# Reshaping an antibody against a stress-response A/B barrel protein

The target, a stress-response A/B barrel domain-containing protein from Bacillota: MKHLIIVKFKENVWARESEASREMLADIREIFDRTQQIEGVHTVNIYENVTPRPNRHDLMIEMEMDPEALPVYDASAAHQEWKAKYGDAIQSKTIFDYE

The starting antibody Fv, with its heavy-chain and light-chain variable domains: VH: QVQLVQSGAEVKKPGSSVKVSCKASGGTFKEYTISWVRQAPGQGLEWMGWILLGYGGTNYAQKFQGRVIITADESSNTAYMELNSLKSEDTAVYYCAKFARVKNEYSGRSSLVGLGIWGQGTMVTVSS VL: DIVLTQTPLSLPVSLGDQASISCRSSQSYVDSAGDIQVHWYLQKPGQSPKLLIYKVSNRLSGVPDRFSGSGSGTDFTLKISRVEAEDLGVYFCSQRDKKFRRTFGAGTKLELK

The two are predicted to dock like this:
């Protein structure tokens, strides 16, 4: 299963070229890299939106996992840290799961 | 390099409980899974359960559900296994263990595979 | 739970012999990455178990190349091409299921004739 987390940050939080956003992305990568310590989480990739046009989100986090790993990930410290650090900074989040 | 050091041997009476500790040193303690495996004298290995460190999510083998409690203390890097309502059949060496992490040379991705790092074992003897 | 049946339970050998240990699973399991979560351990006398082979056929770093694993479906095999004294002990197979629970085979004792 691919578990996709597609996020748009609130106004003035994300600017792809800014040093602050580069540091924020590095922190997000570190958090999600730790999810690979969860049995059944196979790969984690993060993609940035490159087209500065309307109706785009900022990041897509792609996790490949066994379906049974999703509740373990939901309960993980990495997931809780993601929510605690960035939950309030997110304007929109879409989850998309596919095979 | 991660090392797992367990508490010392214990002698217990039937009906009592035992709590074995497993202290992790080295590496990053967050997001570890610590498994507990026991071995009765002259017998095979029996997986009891695991705990995901940091958040404390647990998974128990069906045989031990309701009798085993696996916990952790992140501040001391220590996992615990408590087994209740002890019987003579619970006489065993109790191991804690951590997954091995291996890296695929072609993709650069890592995965958890088996129990690669083991504690020294804790003998628990249950006798009347 | 998955039941693993190892044969033989005792395998007497001379040093330099080839050894072959079978592990049969009550059900097959392949994870979403296409991997079979069957592993092999060696427990030497008075020691903790040691992981040798992961995901059927992959040697853990530091494991000699005289060890090889194979299999598919429900049938798995560990081979030692030339047994050395340090290889003596009890070999266990294990399998993880989709709920991240695991079981072990009963063990195969590799011992001198």
């Amino acid at each position: 299963m691919k578990h996709l987390i597609i996020v748009k940050f609130k106004e003035n939080v994300w600017a792809r070229e800014s040093e602050a956003s580069r540091e924020m992305l590095a922190d997000i990568r570190e958090i999600f890299d730790r999810t690979q310590q969860i049995e059944g989480v196979h790969t984690v990739n993060i993609y940035e939106n490159v087209t500065p046009r309307p109706n785009r989100h900022d990041l897509m986090i792609e996790m490949e996992m066994d379906p049974e790993a999703l509740p373990v990930y939901d309960a993980s410290a990495a997931h809780q840290e993601w929510k605690a650090k960035y939950g309030d900074a997110i304007q929109s989040k879409t989850i998309f799961d596919y095979e | 390099q991660v090392q797992l050091v367990q508490s010392g041997a214990e002698v217990k009476k039937p009906g009592s409980s035992v709590k074995v500790s497993c202290k992790a040193s080295g590496g990053t303690f967050k997001e570890y899974t610590i498994s507990w495996v026991r071995q009765a004298p002259g017998q095979g290995l029996e997986w009891m359960g695991w705990i995901l460190l940091g958040y404390g999510g647990t998974n128990y083998a069906q045989k031990f559900q309701g009798r085993v409690i696996i916990t952790a203390d992140e501040s001391s890097n220590t996992a615990y296994m408590e087994l209740n309502s002890l019987k003579s059949e619970d006489t065993a060496v109790y191991y804690c263990a951590k997954f091995a992490r291996v890296k695929n040379e072609y993709s650069g991705r890592s995965s958890l595979v088996g129990l690669g790092i083991w504690g020294q074992g804790t003998m628990v003897t249950v006798s009347s | 739970d998955i039941v693993l049946t190892q044969t033989p339970l005792s395998l007497p050998v001379s040093l330099g012999d080839q050894a072959s240990i079978s592990c049969r699973s009550s059900q097959s399991y392949v994870d979403s990455a296409g991997d079979i979560q069957v592993h092999w351990y060696l427990q030497k006398p008075g020691q903790s178990p040691k992981l040798l082979i992961y995901k059927v056929s992959n040697r853990l770093s530091g494991v000699p190349d005289r060890f090889s694993g194979s299999g598919s479906g429900t049938d798995f095999t560990l081979k030692i091409s030339r047994v050395e004294a340090e290889d003596l002990g009890v070999y266990f197979c294990s399998q993880r299921d989709k709920k991240f629970r695991r079981t072990f085979g009963a063990g195969t004792k590799l011992e001198l004739k």

The site includes the target's helical residues R34, Q36, Q37, E68, A69, V72, A75, A77 and A78, strand residues H42, T43, E64 and M65, and loop residues I38, E39, G40, D66 and S76. Numbering runs sequentially along each chain, rather than by an antibody scheme.

Every structure is computed, and every effect comes from comparing predicted complexes rather than from measurement. Each variant is built on and compared with the parent, the best design so far.

## Heavy-chain G57P

Problem: What does heavy-chain G57P do to predicted binding?

Solution: Improvement. In CDR-H2, glycine makes no steady contact, whereas proline rests against target V72 and A75. Heavy-chain L52 gains target I38, while heavy-chain Y55 draws back from target A75 and S76. The ring plausibly suits this nonpolar helix face and may stiffen the loop. This variant becomes the parent.

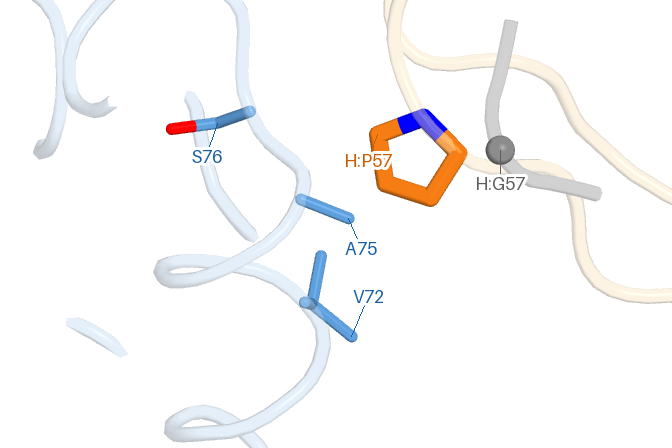
Heavy-chain G57P near target V72, A75 and S76, with the old side chain gray, the new one orange and target residues blue. Only one of the repeated predictions is pictured each time, with dashes for its possible hydrogen bonds; the text counts only contacts that most of the models share.

## Heavy-chain E31D and light-chain R96G

Problem: Where does heavy-chain E31D with light-chain R96G land relative to the parent?

Solution: Below it, in the prediction. In CDR-H1, aspartate gives up glutamate's contact with target Q37 but forms a salt bridge with R34 and a hydrogen bond to the A78 backbone. In CDR-L3, glycine forfeits arginine's salt bridges to target E39 and D66. That loss is the likelier cause, though the pair cannot establish it.

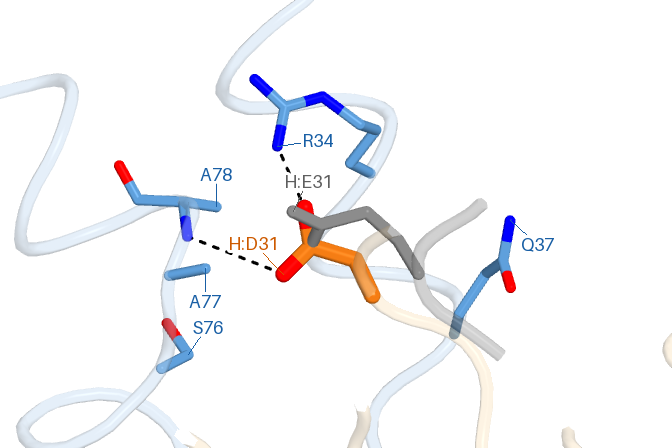
Heavy-chain E31D near target R34, Q37 and A78.

## Light-chain F100W

Problem: Does light-chain F100W weaken or strengthen the antibody's grip?

Solution: It is predicted to weaken it greatly. The CDR-L3 phenylalanine lies against target E39, G40, E68 and A69. With tryptophan, the antibody has no reliable placement, so new contacts cannot be read. The larger ring may not fit.

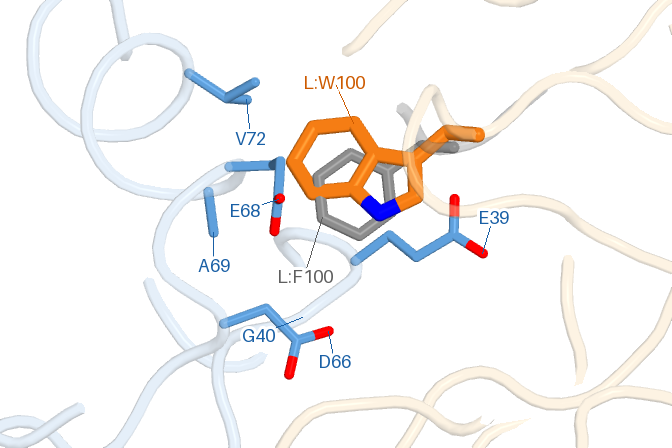
Light-chain F100W near target E39, G40, E68 and A69.

## Heavy-chain W50Y and G54L

Problem: What happens to binding when the heavy chain carries W50Y and G54L?

Solution: Predicted binding deteriorates sharply. In the parent's CDR-H2, W50 leans on target V72 and G54 grazes target A77. The variant yields no dependable complex. A smaller ring could cover the valine less well, and leucine could crowd the loop, but their effects are not separated here.

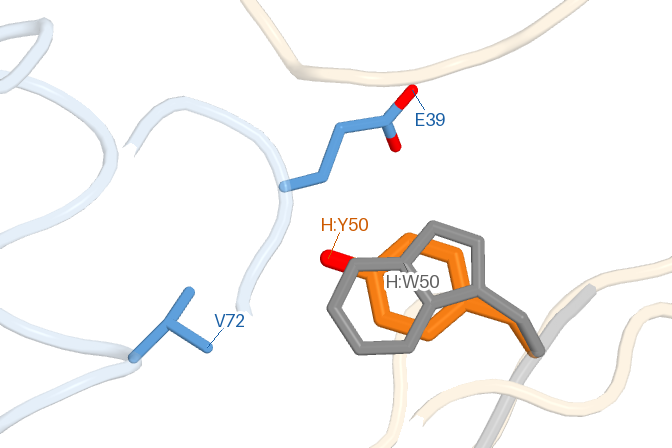
Heavy-chain W50Y near target E39 and V72, with the variant laid onto the parent's pose.

## Heavy-chain Y55N and P57A

Problem: In short, what is the effect of heavy-chain Y55N with P57A?

Solution: Essentially none is predicted. Tyrosine only brushes target A75, whereas asparagine hydrogen-bonds to its backbone and contacts both A75 and S76. However, alanine loses proline's hold on target V72 and A75, and heavy-chain L52 leaves target S76. Gains and losses may cancel, and the parent stays.

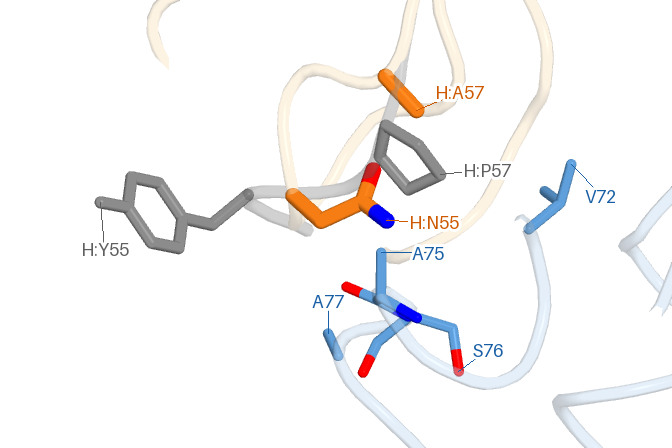
Heavy-chain Y55N and P57A near target V72, A75 and S76.

## Heavy-chain L112Y and light-chain F100Y

Problem: How does heavy-chain L112Y with light-chain F100Y compare with the parent?

Solution: It is predicted to fall far below it. In CDR-H3, tyrosine keeps leucine's contact with target E39 but loses Q37. Light-chain Y100 gains a hydrogen bond to target D66 and loses G40. Meanwhile, light-chain S32 loses hydrogen bonds to target H42 and the M65 and D66 backbones. The added bulk may dislodge this network, though neither substitution can be singled out.

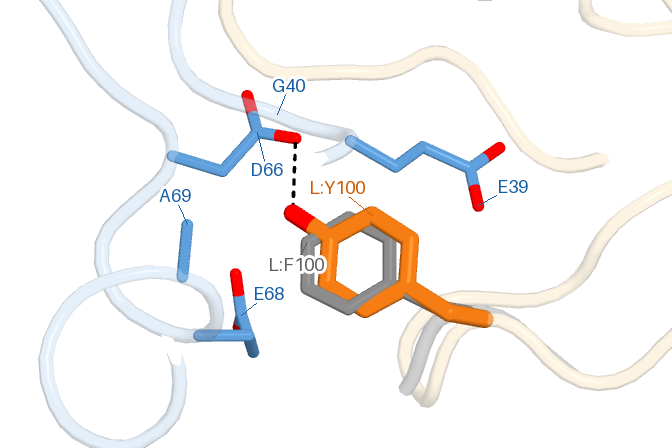
Light-chain F100Y near target E39, G40, D66, E68 and A69.

## Heavy-chain E31W

Problem: Does heavy-chain E31W loosen or tighten the grip?

Solution: Neither, as the modelled grip is essentially unchanged. Glutamate touches target R34 and Q37, while tryptophan touches only R34. An aromatic face can lie along an arginine, which may compensate for the lost contact. The substitution is not kept.

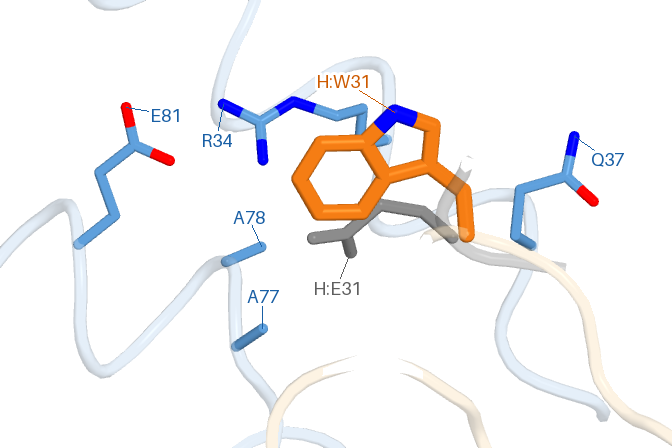
Heavy-chain E31W near target R34 and Q37.

## Light-chain F100Y

Problem: What becomes of binding with light-chain F100Y alone?

Solution: It probably deteriorates, according to the prediction. Tyrosine retains phenylalanine's contacts with target E39, G40, E68 and A69 and adds a hydrogen bond to D66, so the contacts do not explain the decline. Perhaps burying the hydroxyl costs more than its bond returns. The paired variant's steeper fall suggests that heavy-chain L112Y adds harm in that setting.

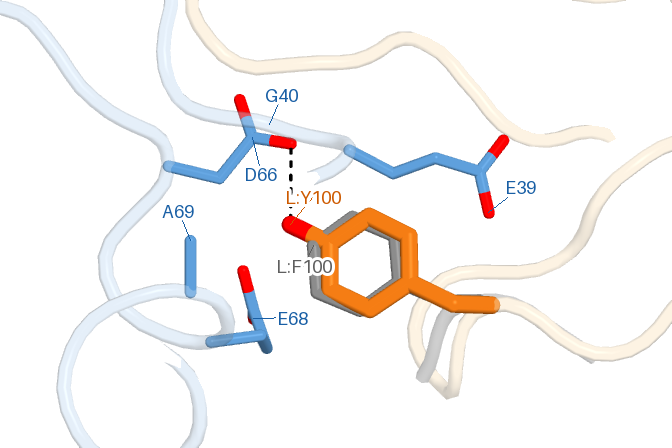
Light-chain F100Y near target E39, G40, D66, E68 and A69.

## Light-chain D31H

Problem: Which word sums up the predicted effect of light-chain D31H?

Solution: Decline. This CDR-L1 aspartate sits near the like charge of target D66. Histidine removes that repulsion and touches D66, but neighbouring light-chain S32 loses its backbone-mediated hydrogen bonds with target M65 and D66. Those bonds seem to outweigh both the relief and a new contact between heavy-chain Y32 and target Q37.

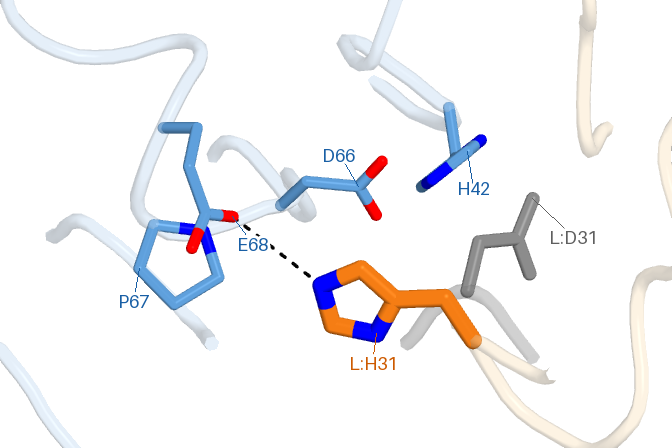
Light-chain D31H near target H42, D66 and E68.

## Heavy-chain G54L

Problem: Where does heavy-chain G54L alone stand against the parent?

Solution: Far below it, as modelled. Glycine just reaches target A77, and with leucine no trustworthy pose emerges. The loop may need glycine's backbone freedom or lack room for a side chain. This substitution could account for the earlier paired result, leaving heavy-chain W50Y unresolved.

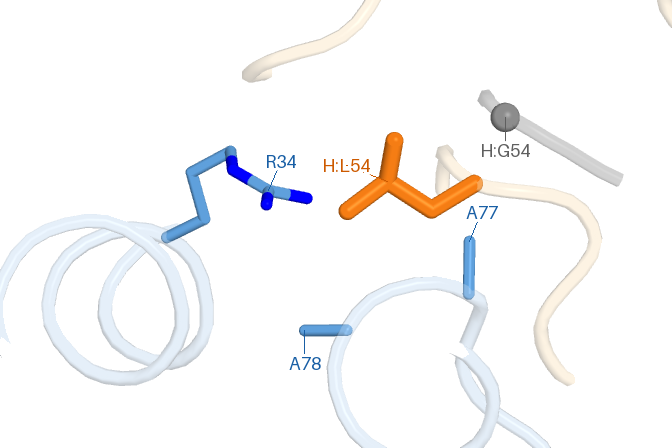
Heavy-chain G54L near target R34, A77 and A78, with the variant laid onto the parent's pose.

## Light-chain F100H

Problem: Is the grip weaker or stronger with light-chain F100H?

Solution: Much weaker, by prediction. Phenylalanine's seat on target E39, G40, E68 and A69 gives way to an uncertain pose. Histidine is smaller and more polar. Together with the tryptophan and tyrosine results, this suggests a preference for a nonpolar ring of phenylalanine's size.

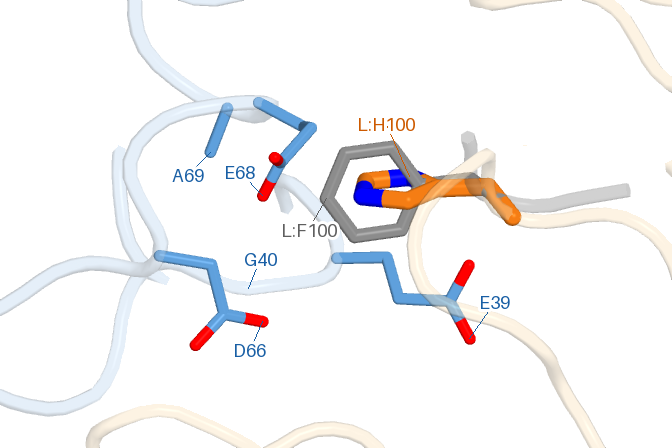
Light-chain F100H near target E39, G40, E68 and A69.

## Light-chain R96L

Problem: What happens to binding when the antibody carries light-chain R96L?

Solution: Predicted binding drops steeply. Arginine lies against target E39 and forms salt bridges with E39 and D66, whereas the leucine variant cannot be placed with confidence. Like glycine earlier, leucine offers these acids no positive charge, the likely shortcoming of both.

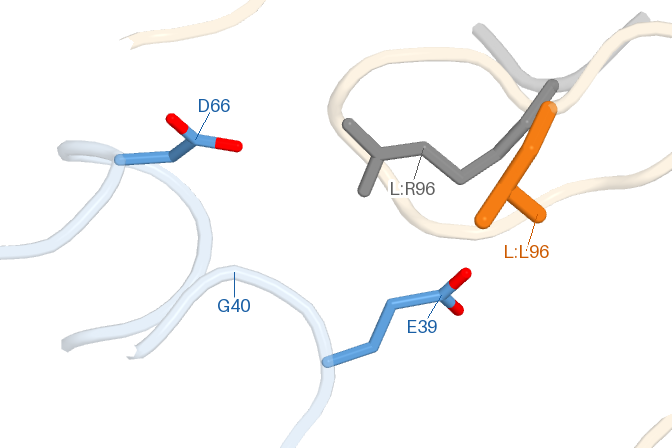
Light-chain R96L near target E39, G40 and D66, with the variant laid onto the parent's pose.

## Heavy-chain Y55G

Problem: What is the expected consequence of heavy-chain Y55G?

Solution: Improvement. Tyrosine skims target A75, and glycine makes no steady contact. The gains appear in CDR-H1, where heavy-chain E31 meets target A78 and heavy-chain Y32 meets target Q37. Removing a little-used ring may let the neighbouring loop settle closer. This variant becomes the parent.

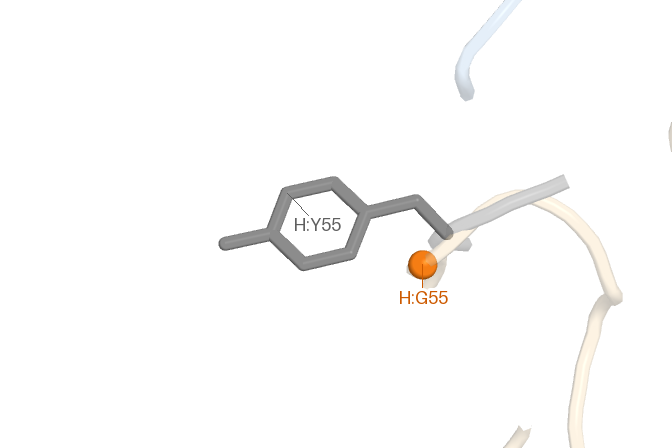
Heavy-chain Y55G, with no target residue close enough to be drawn.

## Heavy-chain F99L and R101Q

Problem: Where does heavy-chain F99L with R101Q land relative to the parent?

Solution: Above it, in the prediction. In CDR-H3, leucine sits against target E39, which phenylalanine hardly reaches. Glutamine trades arginine's hydrogen bond to target Q36 for one to Q37. Heavy-chain L112 also gains target Q37, although heavy-chain E31 and Y32 lose their contacts with target A78 and Q37, respectively. The smaller side chains may fit more closely, but neither earns separate credit. Both are carried forward.

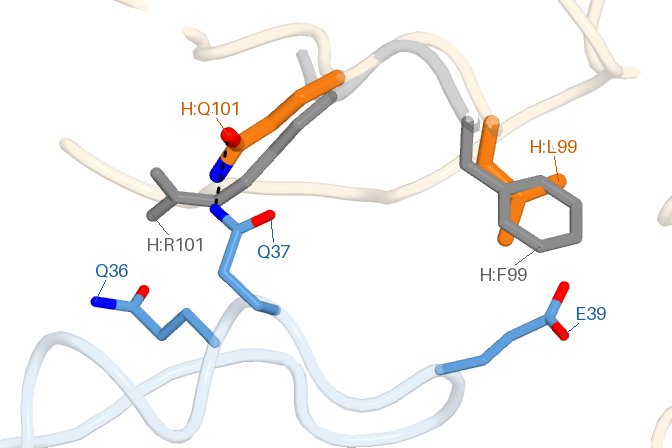
Heavy-chain R101Q and F99L near target Q36, Q37 and E39.

## Heavy-chain Y32Q and G56L

Problem: Do heavy-chain Y32Q and G56L together weaken or strengthen the grip?

Solution: They are predicted to weaken it. Glutamine makes fuller contact with target Q37 than tyrosine, while leucine, like glycine, only grazes target A75. Heavy-chain E31 regains target A78 and moves away from the like charge of target E81. These contacts look favorable and leave the decline unexplained.

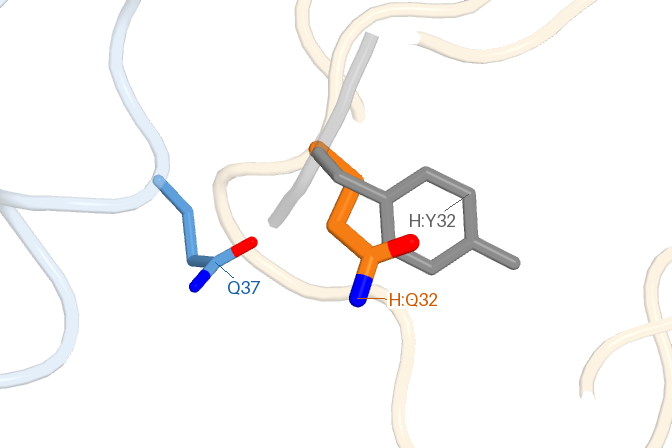
Heavy-chain Y32Q near target Q37.

## Heavy-chain F29S

Problem: How does binding respond to heavy-chain F29S?

Solution: It probably stays level, as computed. This CDR-H1 phenylalanine has no steady target contact, and serine scarcely reaches target Q37. Heavy-chain Y32 gains target Q37 and heavy-chain E31 moves away from target E81, apparently to little effect. The parent stays.

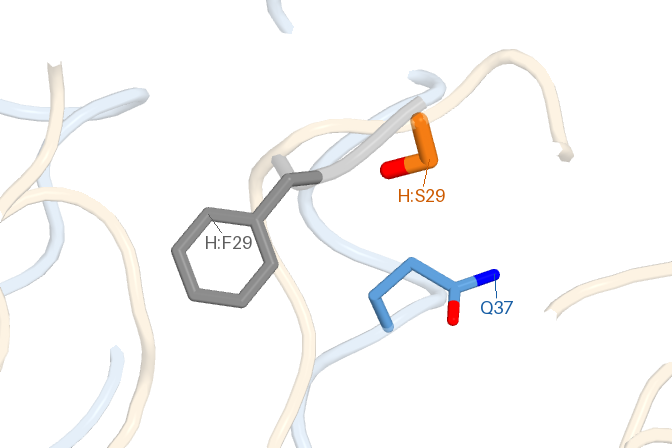
Heavy-chain F29S near target Q37, with the parent laid onto the variant's pose.

## Heavy-chain E31D and S110K

Problem: Which word describes the predicted effect of heavy-chain E31D with S110K?

Solution: Improvement. Aspartate keeps glutamate's salt bridge to target R34, avoids E81 and hydrogen-bonds to the A77 and A78 backbones. Heavy-chain K30 also gains target A77. In CDR-H3, lysine, like serine, only brushes target Q36 and H42. The contacts point toward the shorter acid, although no variant isolates it, and its earlier pairing with light-chain R96G fared worse. Both substitutions enter the parent.

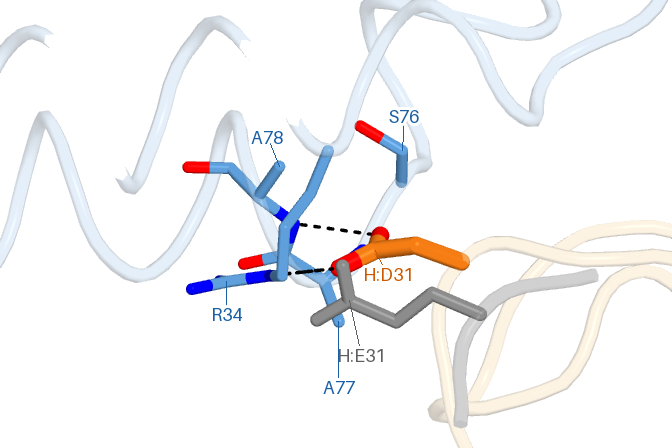
Heavy-chain E31D near target R34, A77 and A78.

## Heavy-chain T28I

Problem: How does heavy-chain T28I compare with the parent?

Solution: It is predicted to be on par. Neither threonine nor isoleucine makes a steady target contact from this CDR-H1 position, so the added nonpolar surface seemingly goes unused. The substitution is not kept.

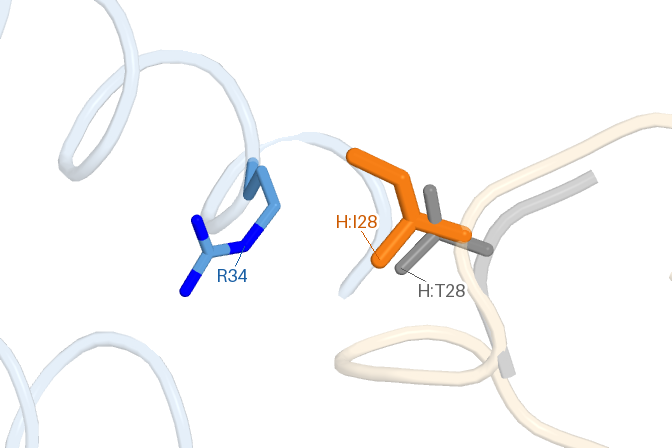
Heavy-chain T28I near target R34.

## The resulting design

The best design carries heavy-chain E31D, Y55G, G57P, F99L, R101Q and S110K, with the light chain unchanged. It is predicted to bind far better than the start, with a confidently modelled interface.

Its sequences: VH: QVQLVQSGAEVKKPGSSVKVSCKASGGTFKDYTISWVRQAPGQGLEWMGWILLGGGPTNYAQKFQGRVIITADESSNTAYMELNSLKSEDTAVYYCAKLAQVKNEYSGRKSLVGLGIWGQGTMVTVSS VL: DIVLTQTPLSLPVSLGDQASISCRSSQSYVDSAGDIQVHWYLQKPGQSPKLLIYKVSNRLSGVPDRFSGSGSGTDFTLKISRVEAEDLGVYFCSQRDKKFRRTFGAGTKLELK

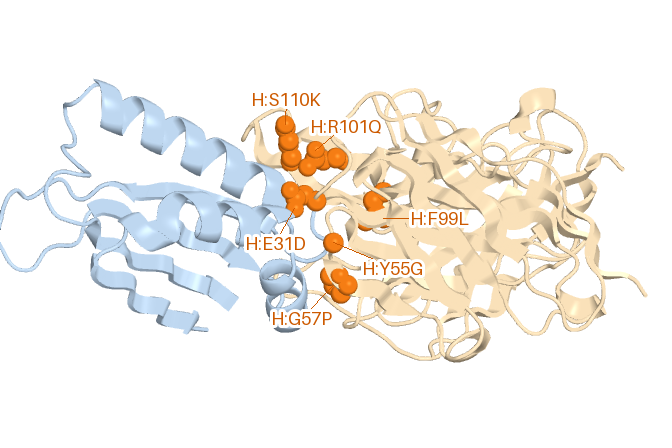
The whole final complex, with the target pale blue, the antibody pale orange and the side chains that differ from the start as orange spheres.

## What this target wants

Around target E39 and D66, the predictions favor positive charge from light-chain R96, accompanied by light-chain R102, whose role is untested. They also favor a plain phenyl ring at light-chain 100 and intact hydrogen bonds from light-chain S32 to target H42, M65 and D66.

At target V72, A75 and S76, the favored design offers nonpolar heavy-chain W50, P57 and L52, with glycines at 54 and 55. Across target Q37 to E39, it uses heavy-chain L99 and L112 for packing and Q101 for a hydrogen bond. A short acid at heavy-chain 31 reaches target R34 and the A77 and A78 backbones. The evidence for L99, Q101 and this aspartate comes from paired substitutions.

The predictions argue against removing the charge at light-chain 96, changing the ring at light-chain 100 or placing leucine at heavy-chain 54. They also discourage relieving a repulsion or adding a hydrogen bond at the expense of the established fit.